The starting design was a 91-residue helical minibinder set against a DUF7479 domain-containing protein from Thermodesulfobacteriota.

Target: MQRFPELIEKYAGWRCERCNEVLVPGPVRLEYLNVTFDVELPVCPKCAQTLIPEELATGKMLEVERILEDK

Starting binder: SINIGDFLIRLFLLLVFAGIKEDFEEMFEAFKELAEELIEELEEDEEFQELVDAMREVIESEGSIKEKKKALRKAFRLMRKNYRKMMKKLQ

Predicted complex (target, then binder):
């Protein structure tokens, strides 16, 4: 399972926008086209809404930009 | 209206998939769906016109794989550059 402990710590105490519940770090299984990816992210315990930290999203965008540059 | 939580999960999945699977065309077609949703939410906001134009360029791309990659790279760059504003708008 992929983990981001510094990001989990940064977003500790943040709340779900819909439920106002404190987000809890939990395993999230992401499935796409027969690929499974297990990752630890802040999750709402009530509605299962998952926080994608800005740093993670923008970091992945940059990674893909690099891949697309030379392929 | 767009569900921002669902949108972010789908975007993150696509980004992870692009790094794991090397099937550019599959990733490109999946991204078009997200691009259409972004355009719908942002097209009337002058602040986002450069991003919206880049998303349209991706959707309308019919050229070579090189041309499609160039369009997609530009779209990701603009999303990254405007990420905070975009998330605030979509809330």
């Amino acid at each position: 399972m992929q983990r981001f402990p510094e990001l989990i710590e940064k977003y500790a105490g943040w709340r779900c926008e819909r439920c106002n519940e404190v987000l809890v770090p939990g395993p999230v299984r992401l499935e796409y086209l027969n690929v499974t990816f297990d990752v630890e992210l802040p999750v709402c315990p009530k509605c299962a809404q998952t926080l994608i930290p800005e740093e993670l999203a923008t970091g992945k965008m940059l990674e893909v930009e690099r891949i697309l540059e030379d392929k | 209206s767009i569900n921002i939580g669902d949108f972010l999960i789908r975007l993150f999945l696509l980004l992870v998939f692009a790094g794991i699977k090397e099937d550019f065309e599959e990733m490109f077609e999946a991204f078009k769906e997200l691009a259409e949703e972004l355009i719908e939410e942002l097209e009337e906001d002058e602040e986002f016109q450069e991003l919206v134009d880049a998303m349209r360029e991706v959707i309308e791309s019919e050229g070579s794989i090189k041309e499609k990659k160039k369009a997609l790279r530009k779209a990701f760059r603009l999303m990254r550059k405007n990420y905070r504003k975009m998330m605030k708008k979509l809330q």

Binder helix 1 lay across a hydrophobic patch including the target's Leu30, Tyr32, Phe37 and Ile52, with helix 2 at its edge. Helix 4 ran along the target's helical stretch from Glu54 to Leu68, pairing nonpolar packing with salt bridges. Every structure and binding effect described here was computed, not measured.

## Round 1: two arginines

R73H/R80V underperformed the starting design in silico. Binder Arg80 had lain against the target's Thr58, Met61 and Leu62 and formed a salt bridge with Glu65; valine reached only Met61. His73 kept target Glu65 but lost Leu68 and Glu69, and the pose shifted. Either shortened side chain could have been responsible.

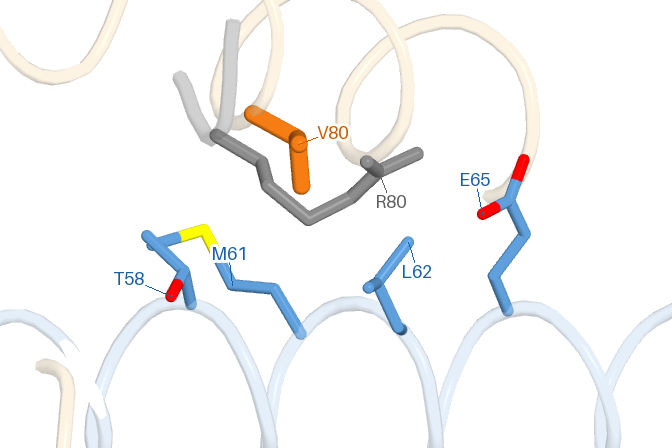
R80V beside target Thr58, Met61, Leu62 and Glu65, with the old side chain gray, the new one orange and target residues blue. Here and below, any dashes link polar atoms that lie close in one sampled model; some don't hold up in repeat predictions, and the text doesn't count them.

## Round 2: three aromatics

F12W/I20W/R80Y was predicted to diminish binding. Binder Phe12 had nestled against the target's Leu30, Ile52 and Leu56, whereas tryptophan met Ile52, Ala57 and Lys60. Tyr80 traded the Glu65 salt bridge for a hydrogen bond to target Thr58, and Trp20 found no lasting partner. The binder moved, perhaps to accommodate the larger rings.

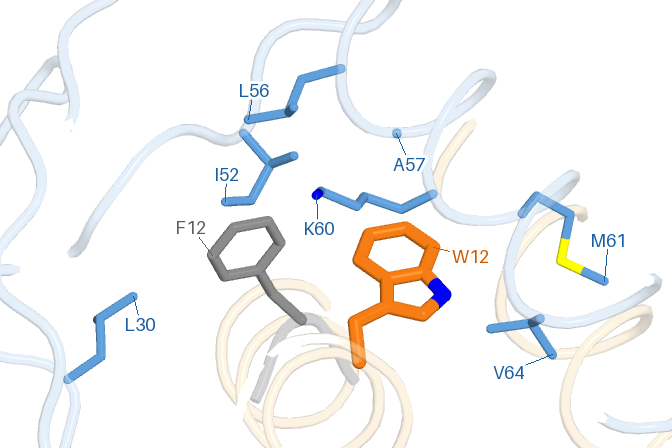
F12W with target Leu30, Ile52, Leu56, Ala57 and Lys60.

## Round 3: helix 1 and the loops

With F12E/I20P/E62K, computed binding held about level, and the starting design remained the current lead. Binder Glu12 gave up the ring's packing and only grazed target Ala57, Pro20 brushed target Ile67, and position 62 stayed off the interface. The contacts did not explain why losing the ring cost so little.

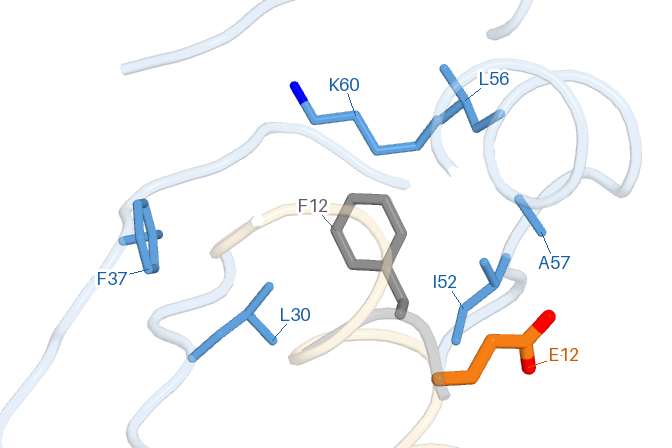
F12E with target Leu30, Ile52, Leu56 and Ala57.

## Round 4: along helix 1

Computed binding went up with G5A/I9L/V16T, which became the current lead. Binder Ala5 reached target Gln49, which glycine had not, and alanine generally steadies a helix too. Leu9 remained a light contact, while Thr16 kept valine's place on target Phe37. Binder Phe12 and Phe17 added target Lys60 and Leu30, respectively. No single edit could be credited.

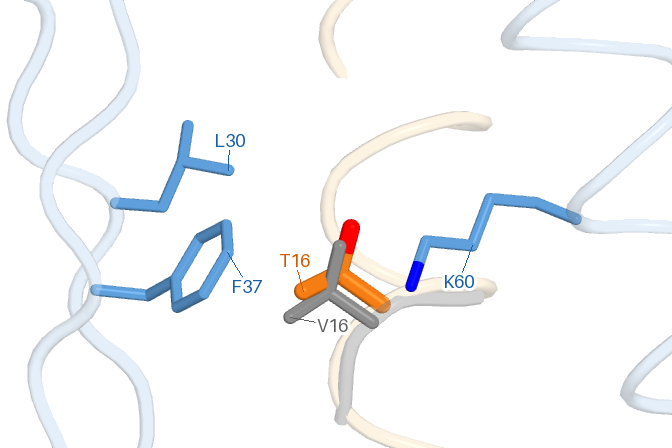
V16T with target Leu30, Phe37 and Lys60.

## Round 5: position 73

R73Q left computed binding essentially unchanged and was not kept. Like arginine, the binder's glutamine lay along target Glu65, Leu68 and Glu69, and it hydrogen-bonded to Glu69 and the Glu65 backbone. A long polar side chain apparently sufficed without the charge.

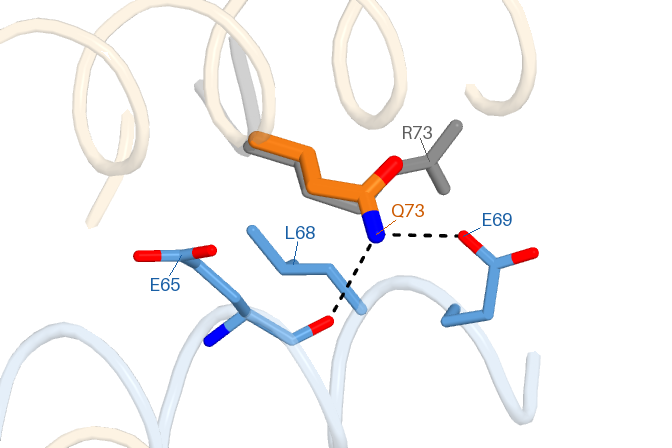
R73Q with target Glu65, Leu68 and Glu69.

## Round 6: helix 1 and the C-terminus

L9F/T16V/Q91G matched the current lead in silico without replacing it. Binder Phe9 settled onto target Val28, Leu30 and Thr50, more firmly than leucine had, and Val16 met Leu30 as well as Phe37. Gly91, however, dropped a hydrogen bond to target Glu17, so gains and losses may have cancelled.

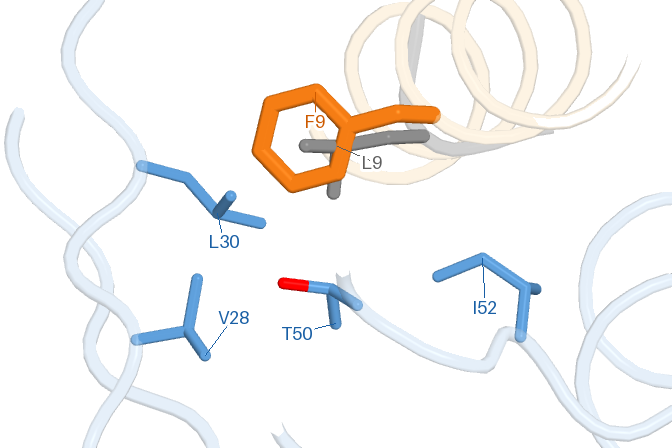
L9F with target Val28, Leu30, Thr50 and Ile52.

## Round 7: two glutamates

L13E/F76E sent computed binding sharply down. Binder Leu13 had rested on target Tyr32, and Phe76 on Val64, Glu65 and Leu68. The variant could not be placed reliably, so its contacts were unknown. Burying carboxylates on these largely nonpolar surfaces, one beside target Glu65, was a plausible cause.

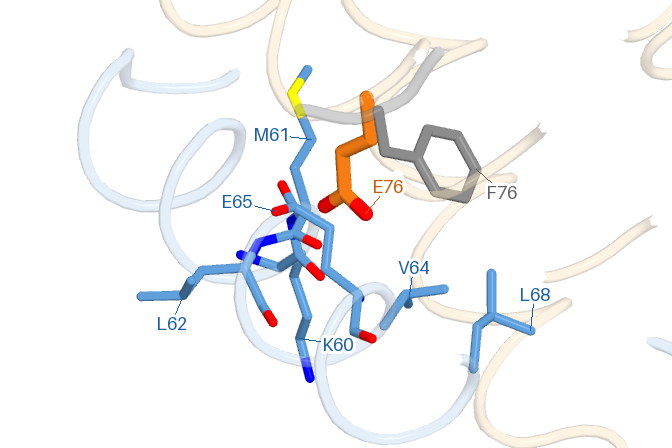
F76E laid onto the earlier design's pose, with target Met61, Val64, Glu65 and Leu68.

## Round 8: position 72

L72V made no appreciable difference to predicted binding and was left behind. The binder's valine still met target Leu68, as leucine had, while contacts elsewhere were reshuffled. A smaller aliphatic side chain seemed adequate here.

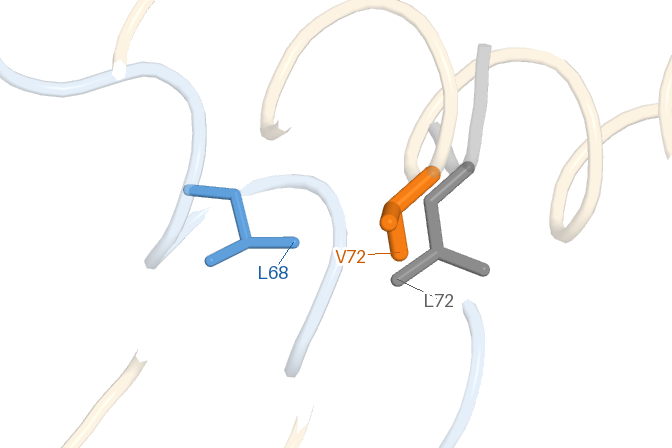
L72V with target Leu68.

## Round 9: position 76

F76I outperformed the current lead in silico and took its place. The binder's isoleucine kept target Val64 and Glu65 but exchanged Leu68 for Met61. Next door, binder Arg77 went from a backbone hydrogen bond with Glu65 to packing against it. This lone edit suggested that a compact, branched hydrophobe fitted the target helix better than a flat ring.

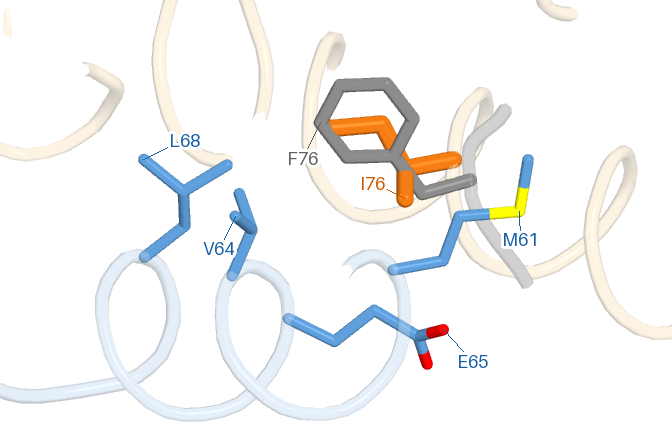
F76I with target Met61, Val64, Glu65 and Leu68.

## Round 10: positions 15, 16 and 84

Computed binding went down with L15W/T16F/R84H. Binder Trp15 kept target Met61 and Val64 but lost Lys60, while Phe16 spread from Phe37 to Gln2 and Lys60. His84, shorter than arginine and mostly uncharged, lost the salt bridge to target Glu54. That loss or crowding on helix 1 may have outweighed the new contacts.

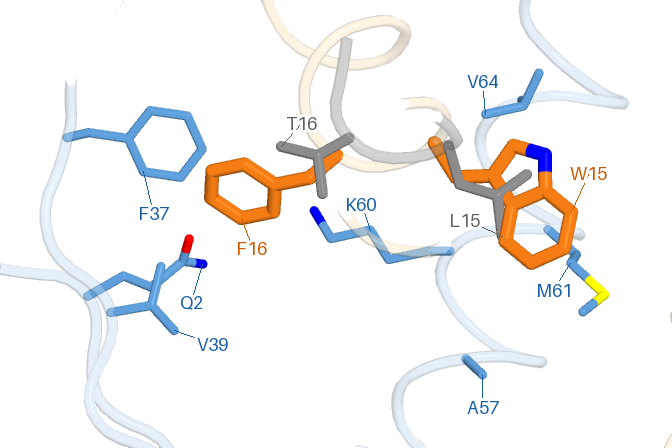
L15W/T16F with target Gln2, Phe37, Lys60, Met61 and Val64.

## Round 11: positions 13 and 83

L13V/Y83F was predicted to boost binding and became the current lead. Binder Val13 touched target Leu30 in addition to Tyr32, and neighbouring Leu14 also reached Tyr32. Phe83 reproduced tyrosine's contacts with target Glu54, Ala57, Thr58 and Met61. The visible changes thus lay on helix 1, though the edits were not tested separately.

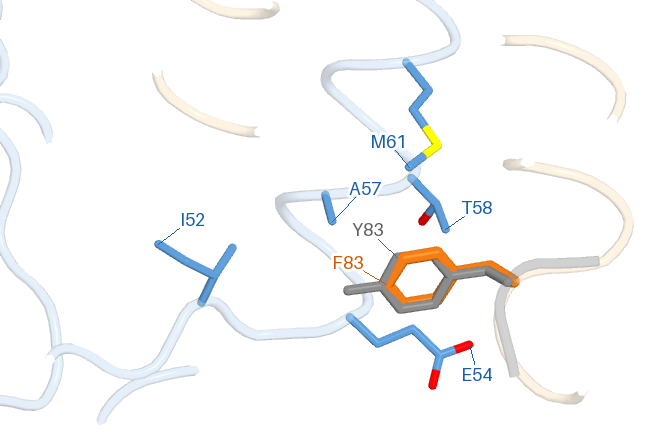
Y83F with target Glu54, Ala57, Thr58 and Met61.

## Round 12: positions 12, 72 and 76

F12T/L72I/I76F underperformed by a wide margin in silico. Binder Thr12 held target Ile52 and Leu56 but lost Leu30 and Lys60, and Ile72 only skimmed target Leu68. Phe76 had the same partners as isoleucine but undid the favourable edit of round 9. Thinner packing on both helices may have compounded that reversal.

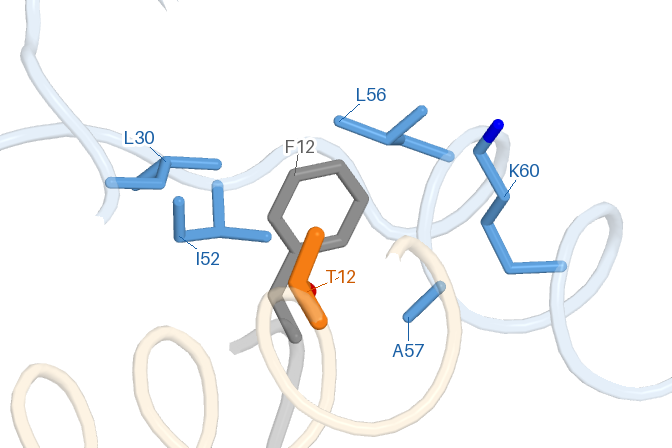
F12T with target Leu30, Ile52, Leu56 and Lys60.

## Round 13: the loop after helix 1

A18E was predicted to diminish binding. Binder Ala18 had tucked its methyl group against target Val64, whereas glutamate made no stable contact. A charged group that prefers water was probably a poor match for that nonpolar spot.

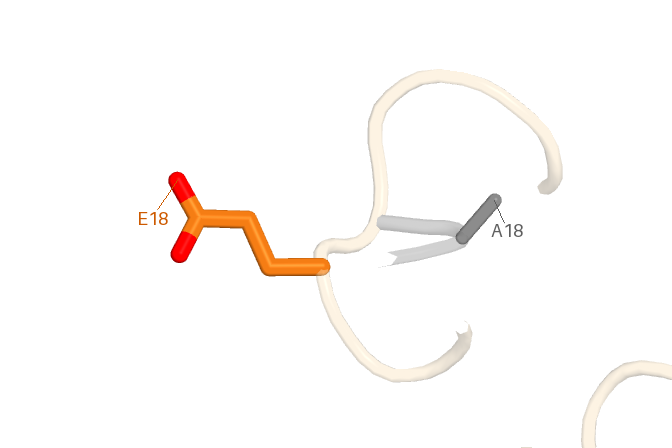
A18E, with the old binder laid onto the new pose and no target residue near enough to draw.

## Round 14: positions 12, 15 and 84

Computed binding fell steeply with F12D/L15Y/R84K. Binder Asp12 formed a salt bridge with target Lys60 but abandoned Leu30, Ile52 and Leu56. Tyr15 met target Ile67 in place of leucine's Lys60, Met61 and Val64, and Lys84 touched target Glu54 without arginine's salt bridge. The new ion pair apparently could not offset the combined losses.

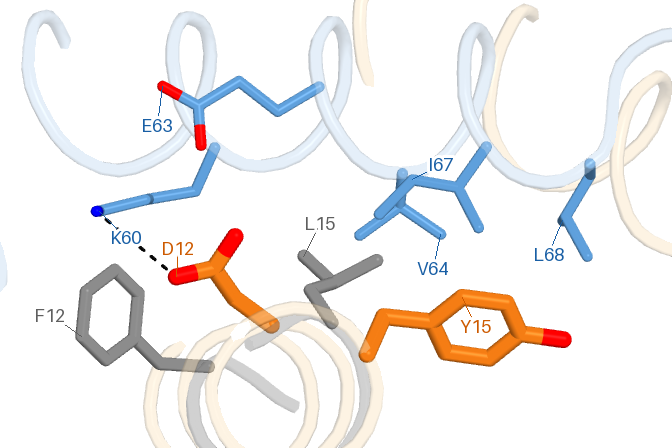
F12D/L15Y, with the old binder laid onto the new pose, near target Lys60, Val64 and Ile67.

## Round 15: positions 9, 11 and 83

L9R/L11M/F83E was predicted to diminish binding greatly. Binder Arg9 lay on target Leu30 and Ile52 and hydrogen-bonded to the Glu31 backbone, while Met11 firmed up a contact with target Met61. Glu83 hydrogen-bonded to target Thr58 but lost the ring's packing and sat close to Glu54. Repulsion there was a likely contributor, though it was not isolated.

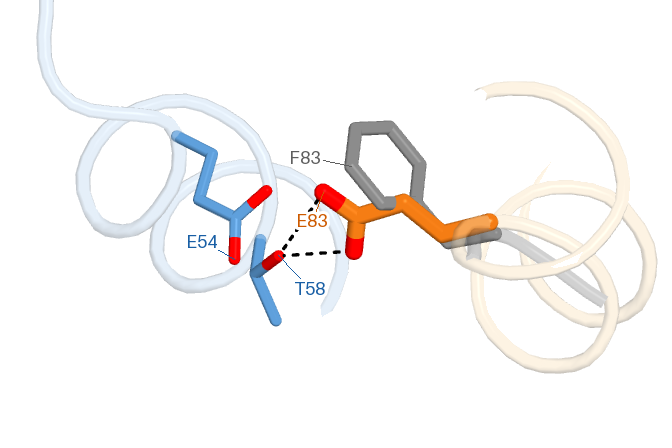
F83E, with the old binder laid onto the new pose, near target Glu54 and Thr58.

## Round 16: position 18

A18D underperformed the current lead in silico. Like glutamate, the binder's aspartate lost alanine's contact with target Val64, although binder Ile20 now touched that residue. Since both acids fared poorly, charge seemed a likelier problem than length.

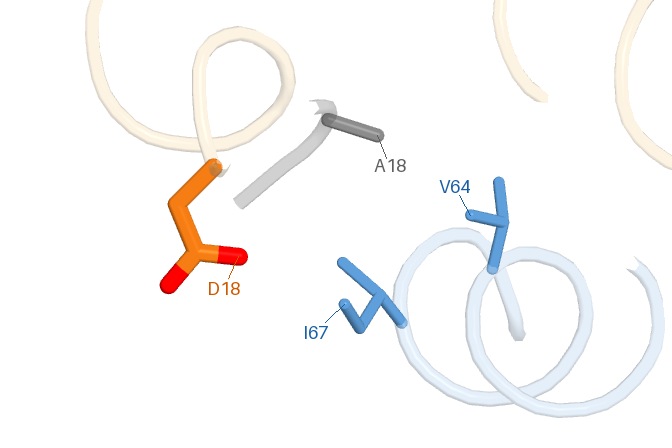
A18D with target Val64 and Ile67.

## Round 17: helices 2 and 4

D23S/F83Y/M87F raised computed binding and became the current lead. Binder Ser23 touched target Leu33 more lightly than aspartate had, Tyr83 kept phenylalanine's partners, and position 87 had no persistent target contact before or after. The contacts offered no explanation for the gain.

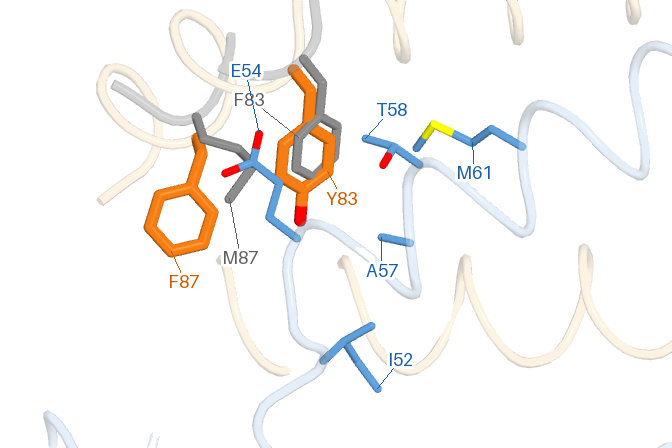
F83Y/M87F with target Glu54, Ala57, Thr58 and Met61.

## Round 18: position 66

Predicted binding barely moved with K66N, which was not kept. Binder Lys66 had formed a salt bridge with target Asp70, and asparagine made no lasting contact. That peripheral ion pair seemed to contribute little.

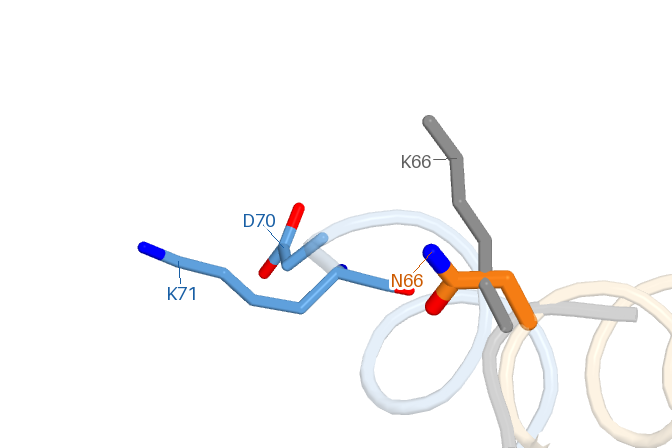
K66N with target Asp70 and Lys71.

## The final design

The best design came from round 17 and far outperformed the start in silico, with a confidently modelled interface. It carried G5A/I9L/L13V/V16T/D23S/F76I/M87F, with position 83 back at tyrosine.

Final binder: SINIADFLLRLFVLLTFAGIKESFEEMFEAFKELAEELIEELEEDEEFQELVDAMREVIESEGSIKEKKKALRKAIRLMRKNYRKMFKKLQ

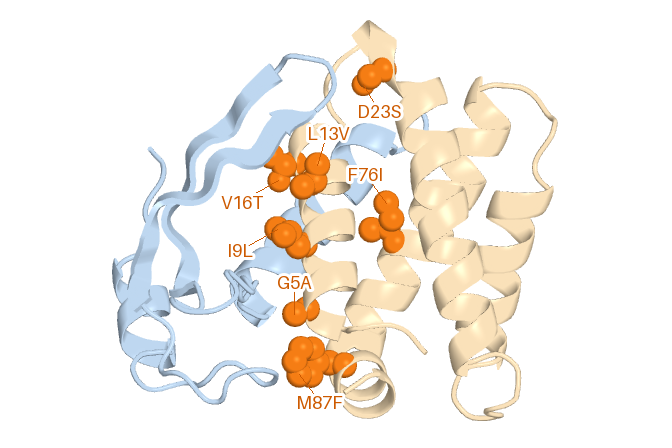
The final complex, with the target pale blue, the binder pale orange and side chains that differ from the start as orange spheres.

## What this target wants

The predictions favoured hydrophobic cover on two surfaces. On the first, binder Phe12, Val13, Thr16 and Phe17 covered the target's Leu30, Tyr32, Phe37 and Ile52. Most variants replacing Phe12 fared worse, but all carried other edits, and one with glutamate was tolerated.

On the target helix, the predictions favoured aliphatic side chains around Met61 and Val64: binder Leu15, Ala18 and Ile76, the last being the only improvement traced to a single edit. Either phenylalanine or tyrosine suited binder position 83. Arg80 and Arg84 paired with target Glu65 and Glu54, and every variant replacing either did worse, again alongside other edits. Binder positions 66, 72 and 73 accepted asparagine, valine and glutamine, respectively.

The clearest thing to avoid was an acid at binder position 18. Combined edits also argued against acids at 13, 76 and 83, and against large aromatics at 15.